The target is a YabP/YqfC family sporulation protein from Bacillota, with this sequence: MPRDVALGESIITLTGKREMMVENYKGIVEYDENKLKIKTKHGFVELEGNKFLITYLTDDEIKVTGHIQHIKLENLI

Our starting binder is a nanobody, numbered sequentially along its chain: QVQLVESGGGLVQAGGSLKVSCAASGRPLRFYDVAWFRQAPGKEREFVSGIDVIGSTEYADSVKGRFTISRDNTKNTVSLQMDSLKPEDTAVYYCAARRPSYLTQARPEDYDYWGQGTQVTVSS

Backbone model:
Amino acid sequence: MPRDVALGESIITLTGKREMMVENYKGIVEYDENKLKIKTKHGFVELEGNKFLITYLTDDEIKVTGHIQHIKLENLI
Amino acid sequence: QVQLVESGGGLVQAGGSLKVSCAASGRPLRFYDVAWFRQAPGKEREFVSGIDVIGSTEYADSVKGRFTISRDNTKNTVSLQMDSLKPEDTAVYYCAARRPSYLTQARPEDYDYWGQGTQVTVSS
Repeated sequence: MPRDVALGESIITLTGKREMMVENYKGIVEYDENKLKIKTKHGFVELEGNKFLITYLTDDEIKVTGHIQHIKLENLI
Repeated sequence: QVQLVESGGGLVQAGGSLKVSCAASGRPLRFYDVAWFRQAPGKEREFVSGIDVIGSTEYADSVKGRFTISRDNTKNTVSLQMDSLKPEDTAVYYCAARRPSYLTQARPEDYDYWGQGTQVTVSS
């Protein structure tokens, strides 16, 4: 088990500007063609752009494709 | 907001088939988990079938093997094909939508948007 997953961290993998995979996510907060907001243990990951489509979804993994313009990482302080 | 309208209900004899459809306006259904619920007189609204944003489906035990849920994002609809109908399937069928969630079974209170319902009556 990777160390960061064992400590409860999410792994965010970006493939160019067209794909994001999140491992160890906690929930989906918003989803439409221009926005995806995902809850993690310590905060949120938010994508802004267009043509977003969730292509893979399990209880701890999510993959989205589309045209990513902005990525925002938000913490709960 | 998404607005939902059911259609395709009617009267059918036991053993027959019927297809109900849920059409959406306002927003594309591809961004929502969609489910069918049903309510018979004097009973609570119960889950029938659901389809999530990636196409995974769920069915209540009472309808498995007889009902098939499908999504058509081009027509912005979700449909429920009901085969081998029984009198106990008689109910008002409701289409409901929610933002995506990884839940294996859902309750009516988990859904934010509802249609008006369509009556399905199965005669013996």

Every structure and binding effect here is computed rather than measured, so any of them may be mistaken.

Now, when it comes to our first trial, Y102E, predicted binding to the target gets worse. Tyr102 sits in the binder's CDR3 loop and rests against Thr58 and Asp59 in a loop of the target. With glutamate there, the binder cannot be placed reliably, so we have no new contacts to inspect. Plausibly it hurts to remove a broad ring and bring a negative charge up to an aspartate. The starting design remains the reference, meaning the best design so far, on which each trial is built.

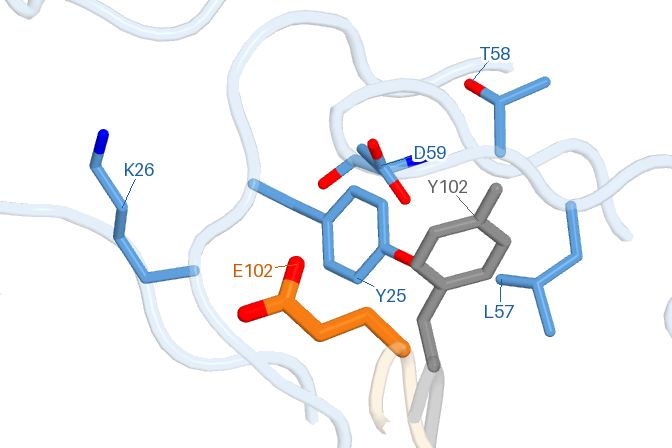
Here is Y102E near target Thr58 and Asp59, with the old side chain in gray, the new one in orange and target residues in blue. Throughout, dashed lines are the polar contacts of just the one model drawn; the description keeps to bonds found in a majority of the models.

Next, Y102F in the binder: likely on par with the reference. Phenylalanine lies against target Thr58 and Asp59 just as tyrosine does. That suggests the ring does the work here and the hydroxyl adds little. With nothing gained, we keep Tyr102.

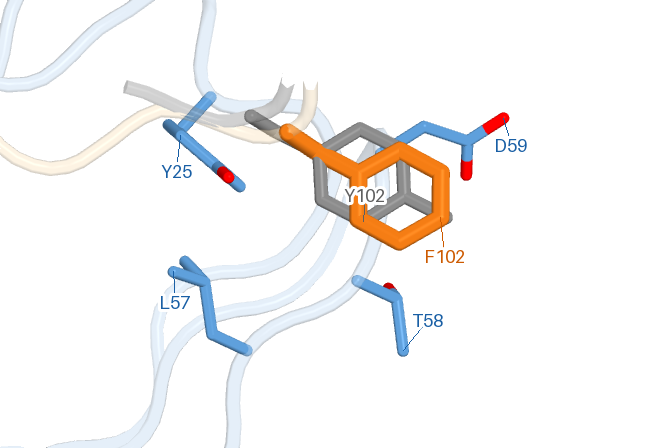
We see Y102F beside target Tyr25, Leu57, Thr58 and Asp59.

In comparison to the reference, the binder carrying R99V shows a large gain in predicted affinity. Arg99, also in CDR3, only grazes target Val29, whereas valine settles against Ile28 on the same target strand. A compact, branched hydrocarbon probably suits that nonpolar neighbour better than a long, flexible chain whose charge needs water. This variant becomes the reference.

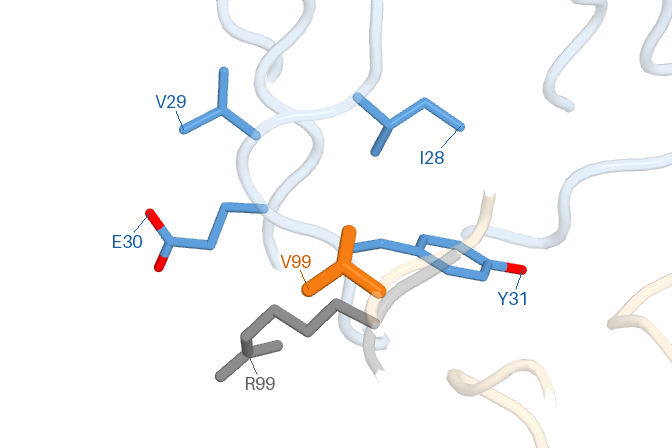
R99V appears alongside the target strand from Ile28 to Tyr31.

The next trial pairs P28N in CDR1 with Q105L in CDR3, and basically, the pair pushes predicted binding upward. Neither position touches the target consistently, before or after. Elsewhere, binder Ile54 trades its contact with the target's own Ile54 for one with target Tyr56. Binder Arg27 loses a hydrogen bond to the backbone of target Tyr31, and binder Arg30 loses a salt bridge to target Glu33. These shifts don't explain the gain, and we cannot credit either replacement alone. Both go into the reference.

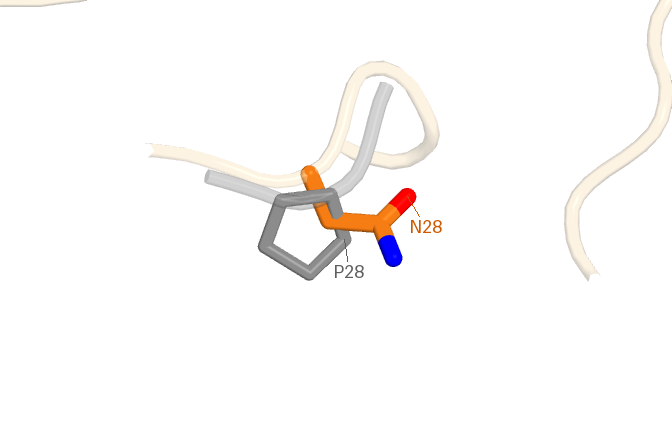
This is P28N, with no target residue near enough to draw.

For the binder in complex with the target, I54V together with P100E is predicted to be a strongly affinity-reducing change. In the reference, Ile54 in CDR2 lies along target Thr55, Tyr56 and Leu57, while Pro100 in CDR3 leans on target Tyr31. The variant yields no trustworthy arrangement of the complex. Valine offers less nonpolar surface, and glutamate puts a flexible, charged chain where a rigid ring meets an aromatic one. Either could be responsible, and we keep neither.

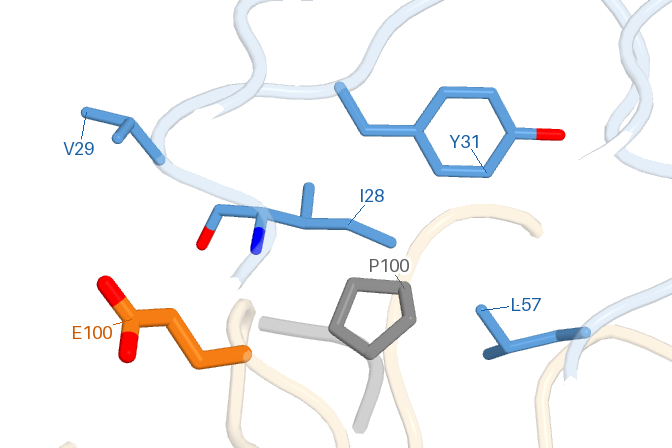
P100E is laid onto the earlier design's pose, near target Ile28, Val29, Tyr31 and Leu57.

V99G is likely a setback. Glycine has no side chain, and position 99 loses its hold on target Ile28. Other contacts appear: binder Pro100 reaches that isoleucine, the two Ile54 residues meet again, and binder Arg27 regains its hydrogen bond to the backbone of target Tyr31. Apparently these don't make up for the missing valine, which stays.

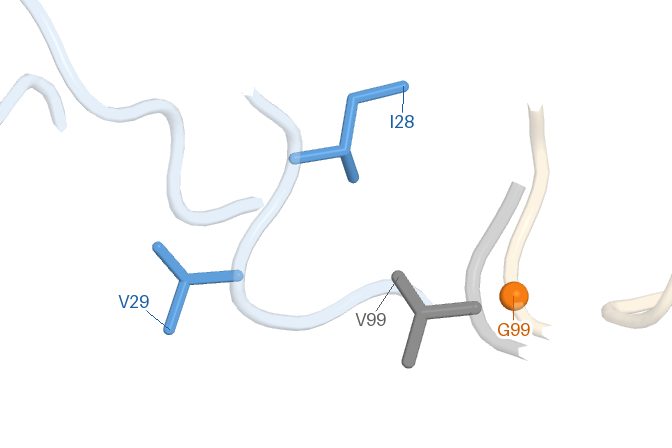
V99G is shown next to target Ile28 and Val29.

Now, when it comes to F31R, predicted binding gets much worse. The binder's Phe31, in CDR1, lies across target Tyr31, Asp32 and Glu33. Arginine keeps those neighbours and even adds a hydrogen bond to the backbone of target Phe52, although binder Val53 loses touch with target Tyr31. You might expect a positive charge to thrive beside acidic residues, but it forms no salt bridge. The flat aromatic face seems to matter more, and Phe31 stays.

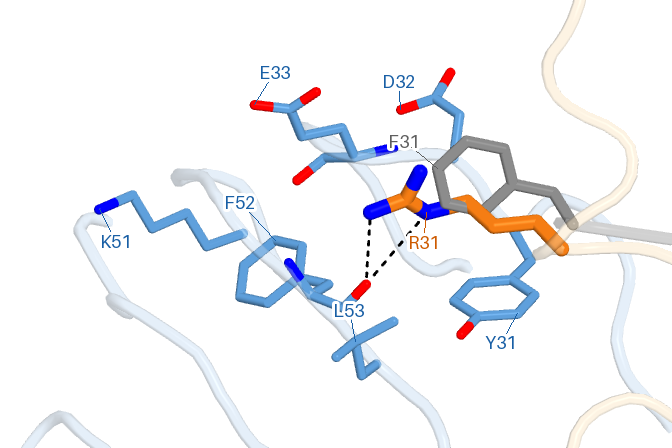
Around F31R we see target Tyr31, Asp32, Glu33 and Phe52.

F31M in the binder: likely a far poorer binder than the reference. Methionine covers the same target residues and extends to Leu53. Around it the interface rearranges. Binder Asn28 hydrogen-bonds to target Glu33, and binder Val99 and Pro100 reach target Tyr31 and Ile54, respectively. Meanwhile, binder Val53 lets go of target Tyr31, and binder Ile54 of target Tyr56. So being hydrophobic appears insufficient at position 31, perhaps because a flexible chain cannot reproduce the fit of a rigid ring. The reference stands.

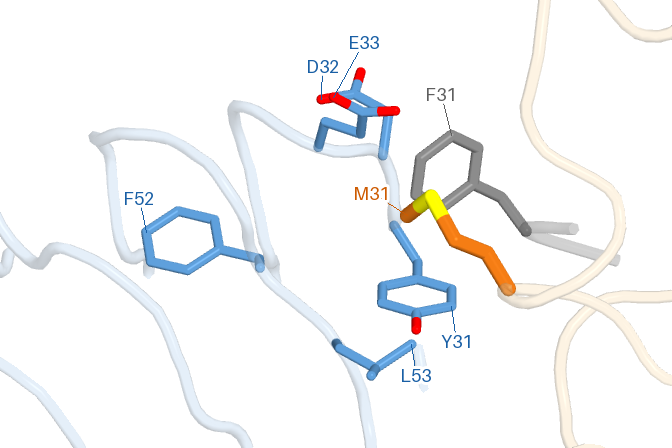
F31M sits among target Tyr31, Asp32, Glu33, Phe52 and Leu53.

Compared with the reference, the binder carrying R27W shows a loss of computed affinity. Arg27 in CDR1 forms a salt bridge with target Asp32. Tryptophan has no charge to offer, and for all its size it finds no lasting contact with the target. The lost charge pair is the simplest explanation, and we keep the arginine.

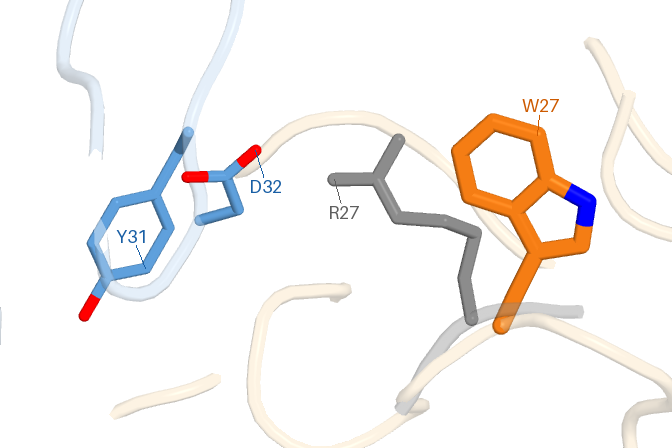
This view shows R27W with target Tyr31 and Asp32.

Basically, F31D pushes predicted binding downward. Aspartate still touches target Tyr31 and Asp32 but no longer Glu33, and binder Val53 again parts from target Tyr31. In return, binder Arg30 hydrogen-bonds to the backbone of target Phe52, and binder Pro100 meets target Ile54. Losing the ring is again a plausible cause, though the contacts don't make clear why an acid beside acidic residues costs less than arginine or methionine. Phe31 remains.

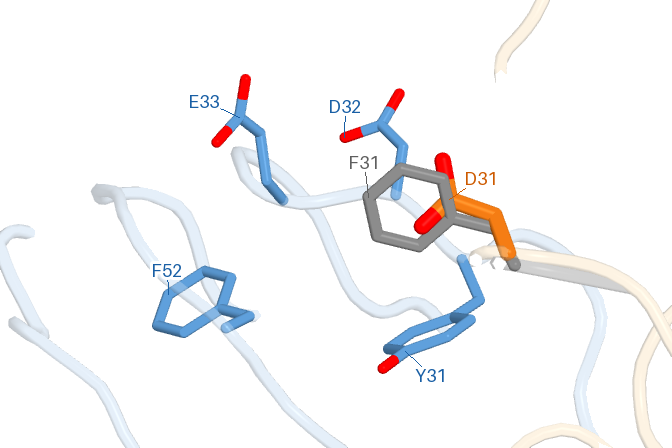
F31D is drawn with target Tyr31, Asp32, Glu33 and Phe52.

For the modelled complex, R30L is an affinity-neutral change. Arg30 in CDR1 only brushes target Tyr31, Phe52 and Leu53, and leucine makes no persistent contact. Unlike binder Arg27, this arginine has no salt bridge in the reference, which may be why it is dispensable. The reference is unchanged.

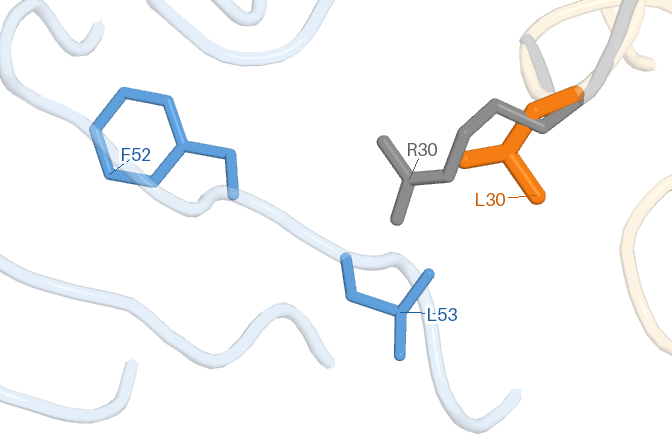
Here R30L appears near target Phe52 and Leu53.

V99R is likely a major setback. This trial restores the starting residue, which now lies against target Val29 and hydrogen-bonds to its backbone, while the contact with target Ile28 disappears. Notice that an added hydrogen bond need not be a net gain, since both partners must give up bonds to water. The nonpolar fit appears to be worth more, so Val99 stays.

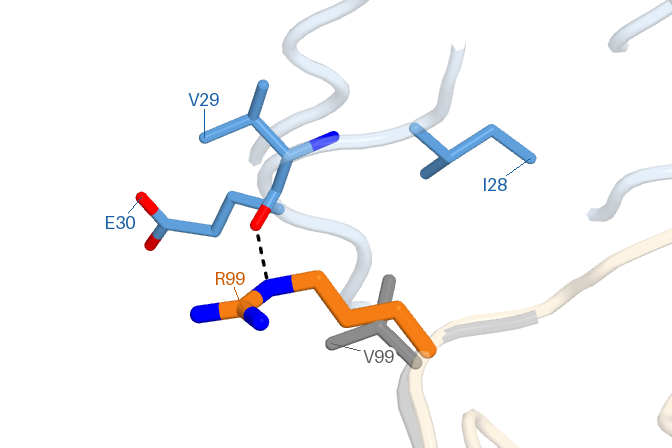
We see V99R beside target Ile28, Val29 and Glu30.

When it comes to V99P, modelled binding gets much worse. Proline is close to valine in size, yet it only skims target Ile28. Binder Pro100 picks up that residue, and binder Ile54 shifts from target Tyr56 to target Ile54. Since this costs more than glycine does, weaker contact is probably only part of the story: consecutive prolines may force CDR3 into a less suitable shape. We keep valine.

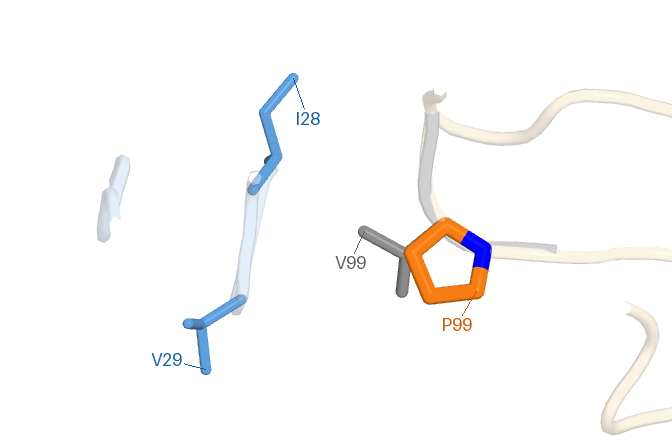
V99P is pictured with target Ile28 and Val29.

V99Y in the binder: likely a poorer binder than the reference. Tyrosine spreads over target Val29, Glu30 and Tyr31 but misses Ile28, leaving it to binder Pro100, and binder Val53 loses target Tyr31. Arginine, glycine, proline and tyrosine thus share one feature: none sits firmly against target Ile28. That particular fit seems to count for more than covering a wider area, and Val99 holds its place.

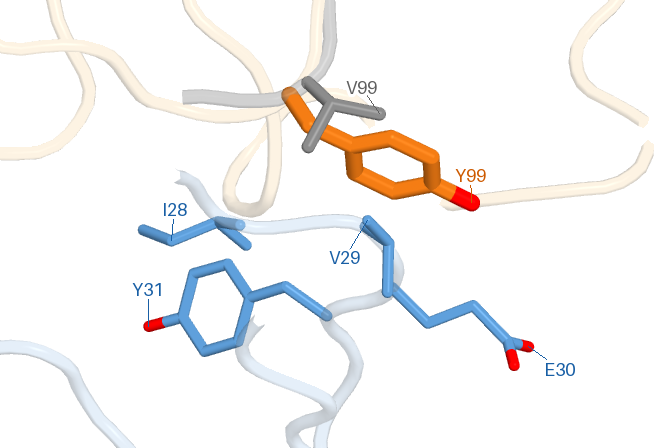
V99Y lies beside target Ile28, Val29, Glu30 and Tyr31.

In comparison to the reference, the binder carrying V53P shows a loss of predicted affinity. Val53 in CDR2 touches target Tyr31, and so does proline, while binder Ile54 gains a contact with target Ile54. The contacts don't account for the loss. Proline restricts the backbone and removes an amide hydrogen, which could strain the loop. We leave Val53 in place.

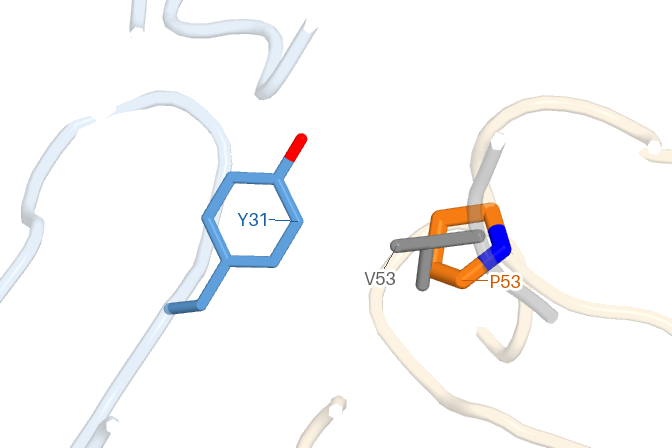
This close-up shows V53P and target Tyr31.

Basically, I54L pushes computed binding upward. The binder's isoleucine runs along target Thr55, Tyr56 and Leu57, whereas leucine sits against Ile54 and Thr55 of that strand. The two side chains have the same atoms but branch at different points, so the gain plausibly comes from shape. Binder Val53 loses its contact with target Tyr31 here too, which suggests that contact is not essential. The Leu54 variant becomes the reference.

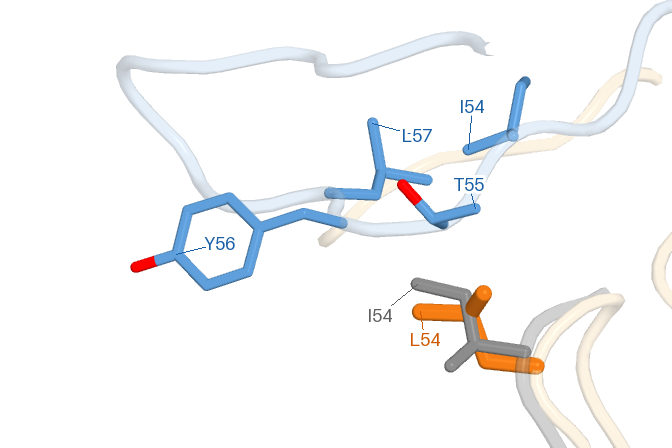
I54L is shown along the target strand from Ile54 to Leu57.

For the binder in complex with the target, F31N with L54H is predicted to be a sharply affinity-reducing change. Binder Phe31 covers target Tyr31, Asp32 and Glu33, and binder Leu54 covers target Ile54 and Thr55. With both made more polar, no dependable binding position emerges. Removing hydrophobic support from two loops at once is a reasonable explanation, but we cannot divide the cost between them. Neither replacement is kept.

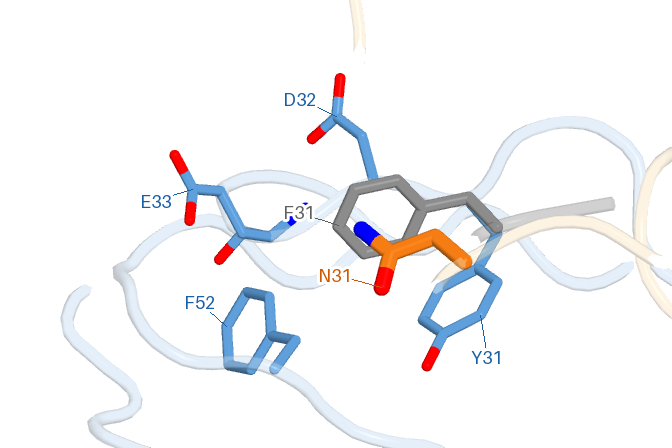
Here is F31N with target Tyr31, Asp32, Glu33 and Phe52.

L54I combined with Y102F is likely a setback. Isoleucine leaves target Ile54 and Thr55 for Tyr56 and Leu57, while binder Phe102 preserves the contacts with target Thr58 and Asp59. We have seen that Y102F alone is about neutral in the starting design and that leucine outperforms isoleucine on its own, so position 54 is the probable cause. The reference keeps Leu54 and Tyr102.

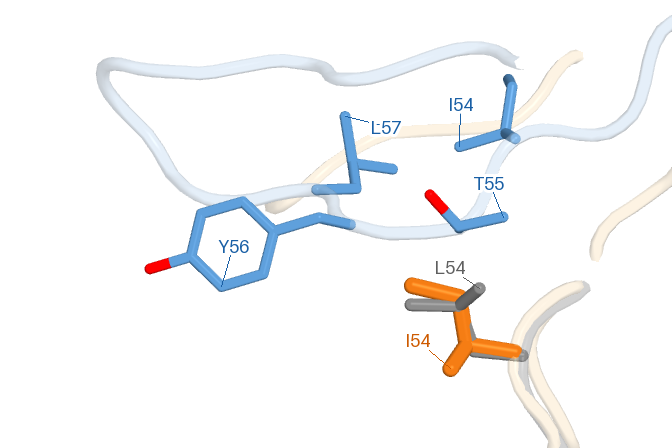
L54I appears beside target Ile54, Thr55, Tyr56 and Leu57.

The best design overall therefore carries P28N, I54L, R99V and Q105L. It is predicted to bind far better than the starting nanobody, with moderate confidence in the modelled interface. Its sequence is: QVQLVESGGGLVQAGGSLKVSCAASGRNLRFYDVAWFRQAPGKEREFVSGIDVLGSTEYADSVKGRFTISRDNTKNTVSLQMDSLKPEDTAVYYCAARVPSYLTLARPEDYDYWGQGTQVTVSS

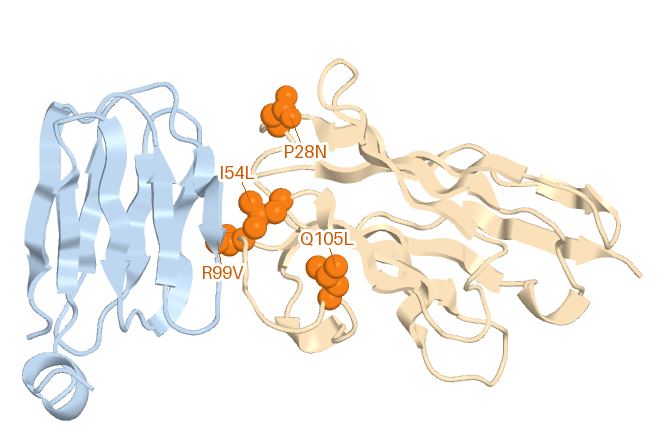
The whole final complex shows the target in pale blue, the binder in pale orange and the side chains that differ from the start as orange spheres.

So what does this target want from a binder? The predictions favor well-fitted nonpolar side chains, supported by a charged anchor. In CDR1, that means Arg27, which in the final design forms salt bridges with target Glu30 and Asp32, and the aromatic Phe31 across target Tyr31, Asp32 and Glu33. In CDR2, they favor Leu54 against target Ile54 and Thr55. In CDR3, they favor the compact, branched Val99 on target Ile28, and either tyrosine or phenylalanine at 102 against target Thr58 and Asp59. Binder Pro100 rests on target Tyr31, though it is never tested alone, and binder Asn28 and Leu105 are supported only as a pair.

The same predictions argue against giving up the rings at binder positions 31 and 102, trading the charge at 27 for bulk, putting proline at 53 or 99, or making 99 much larger or smaller than valine. An extra hydrogen bond or a wider spread of contacts is not expected to rescue a side chain whose shape fits this surface less well.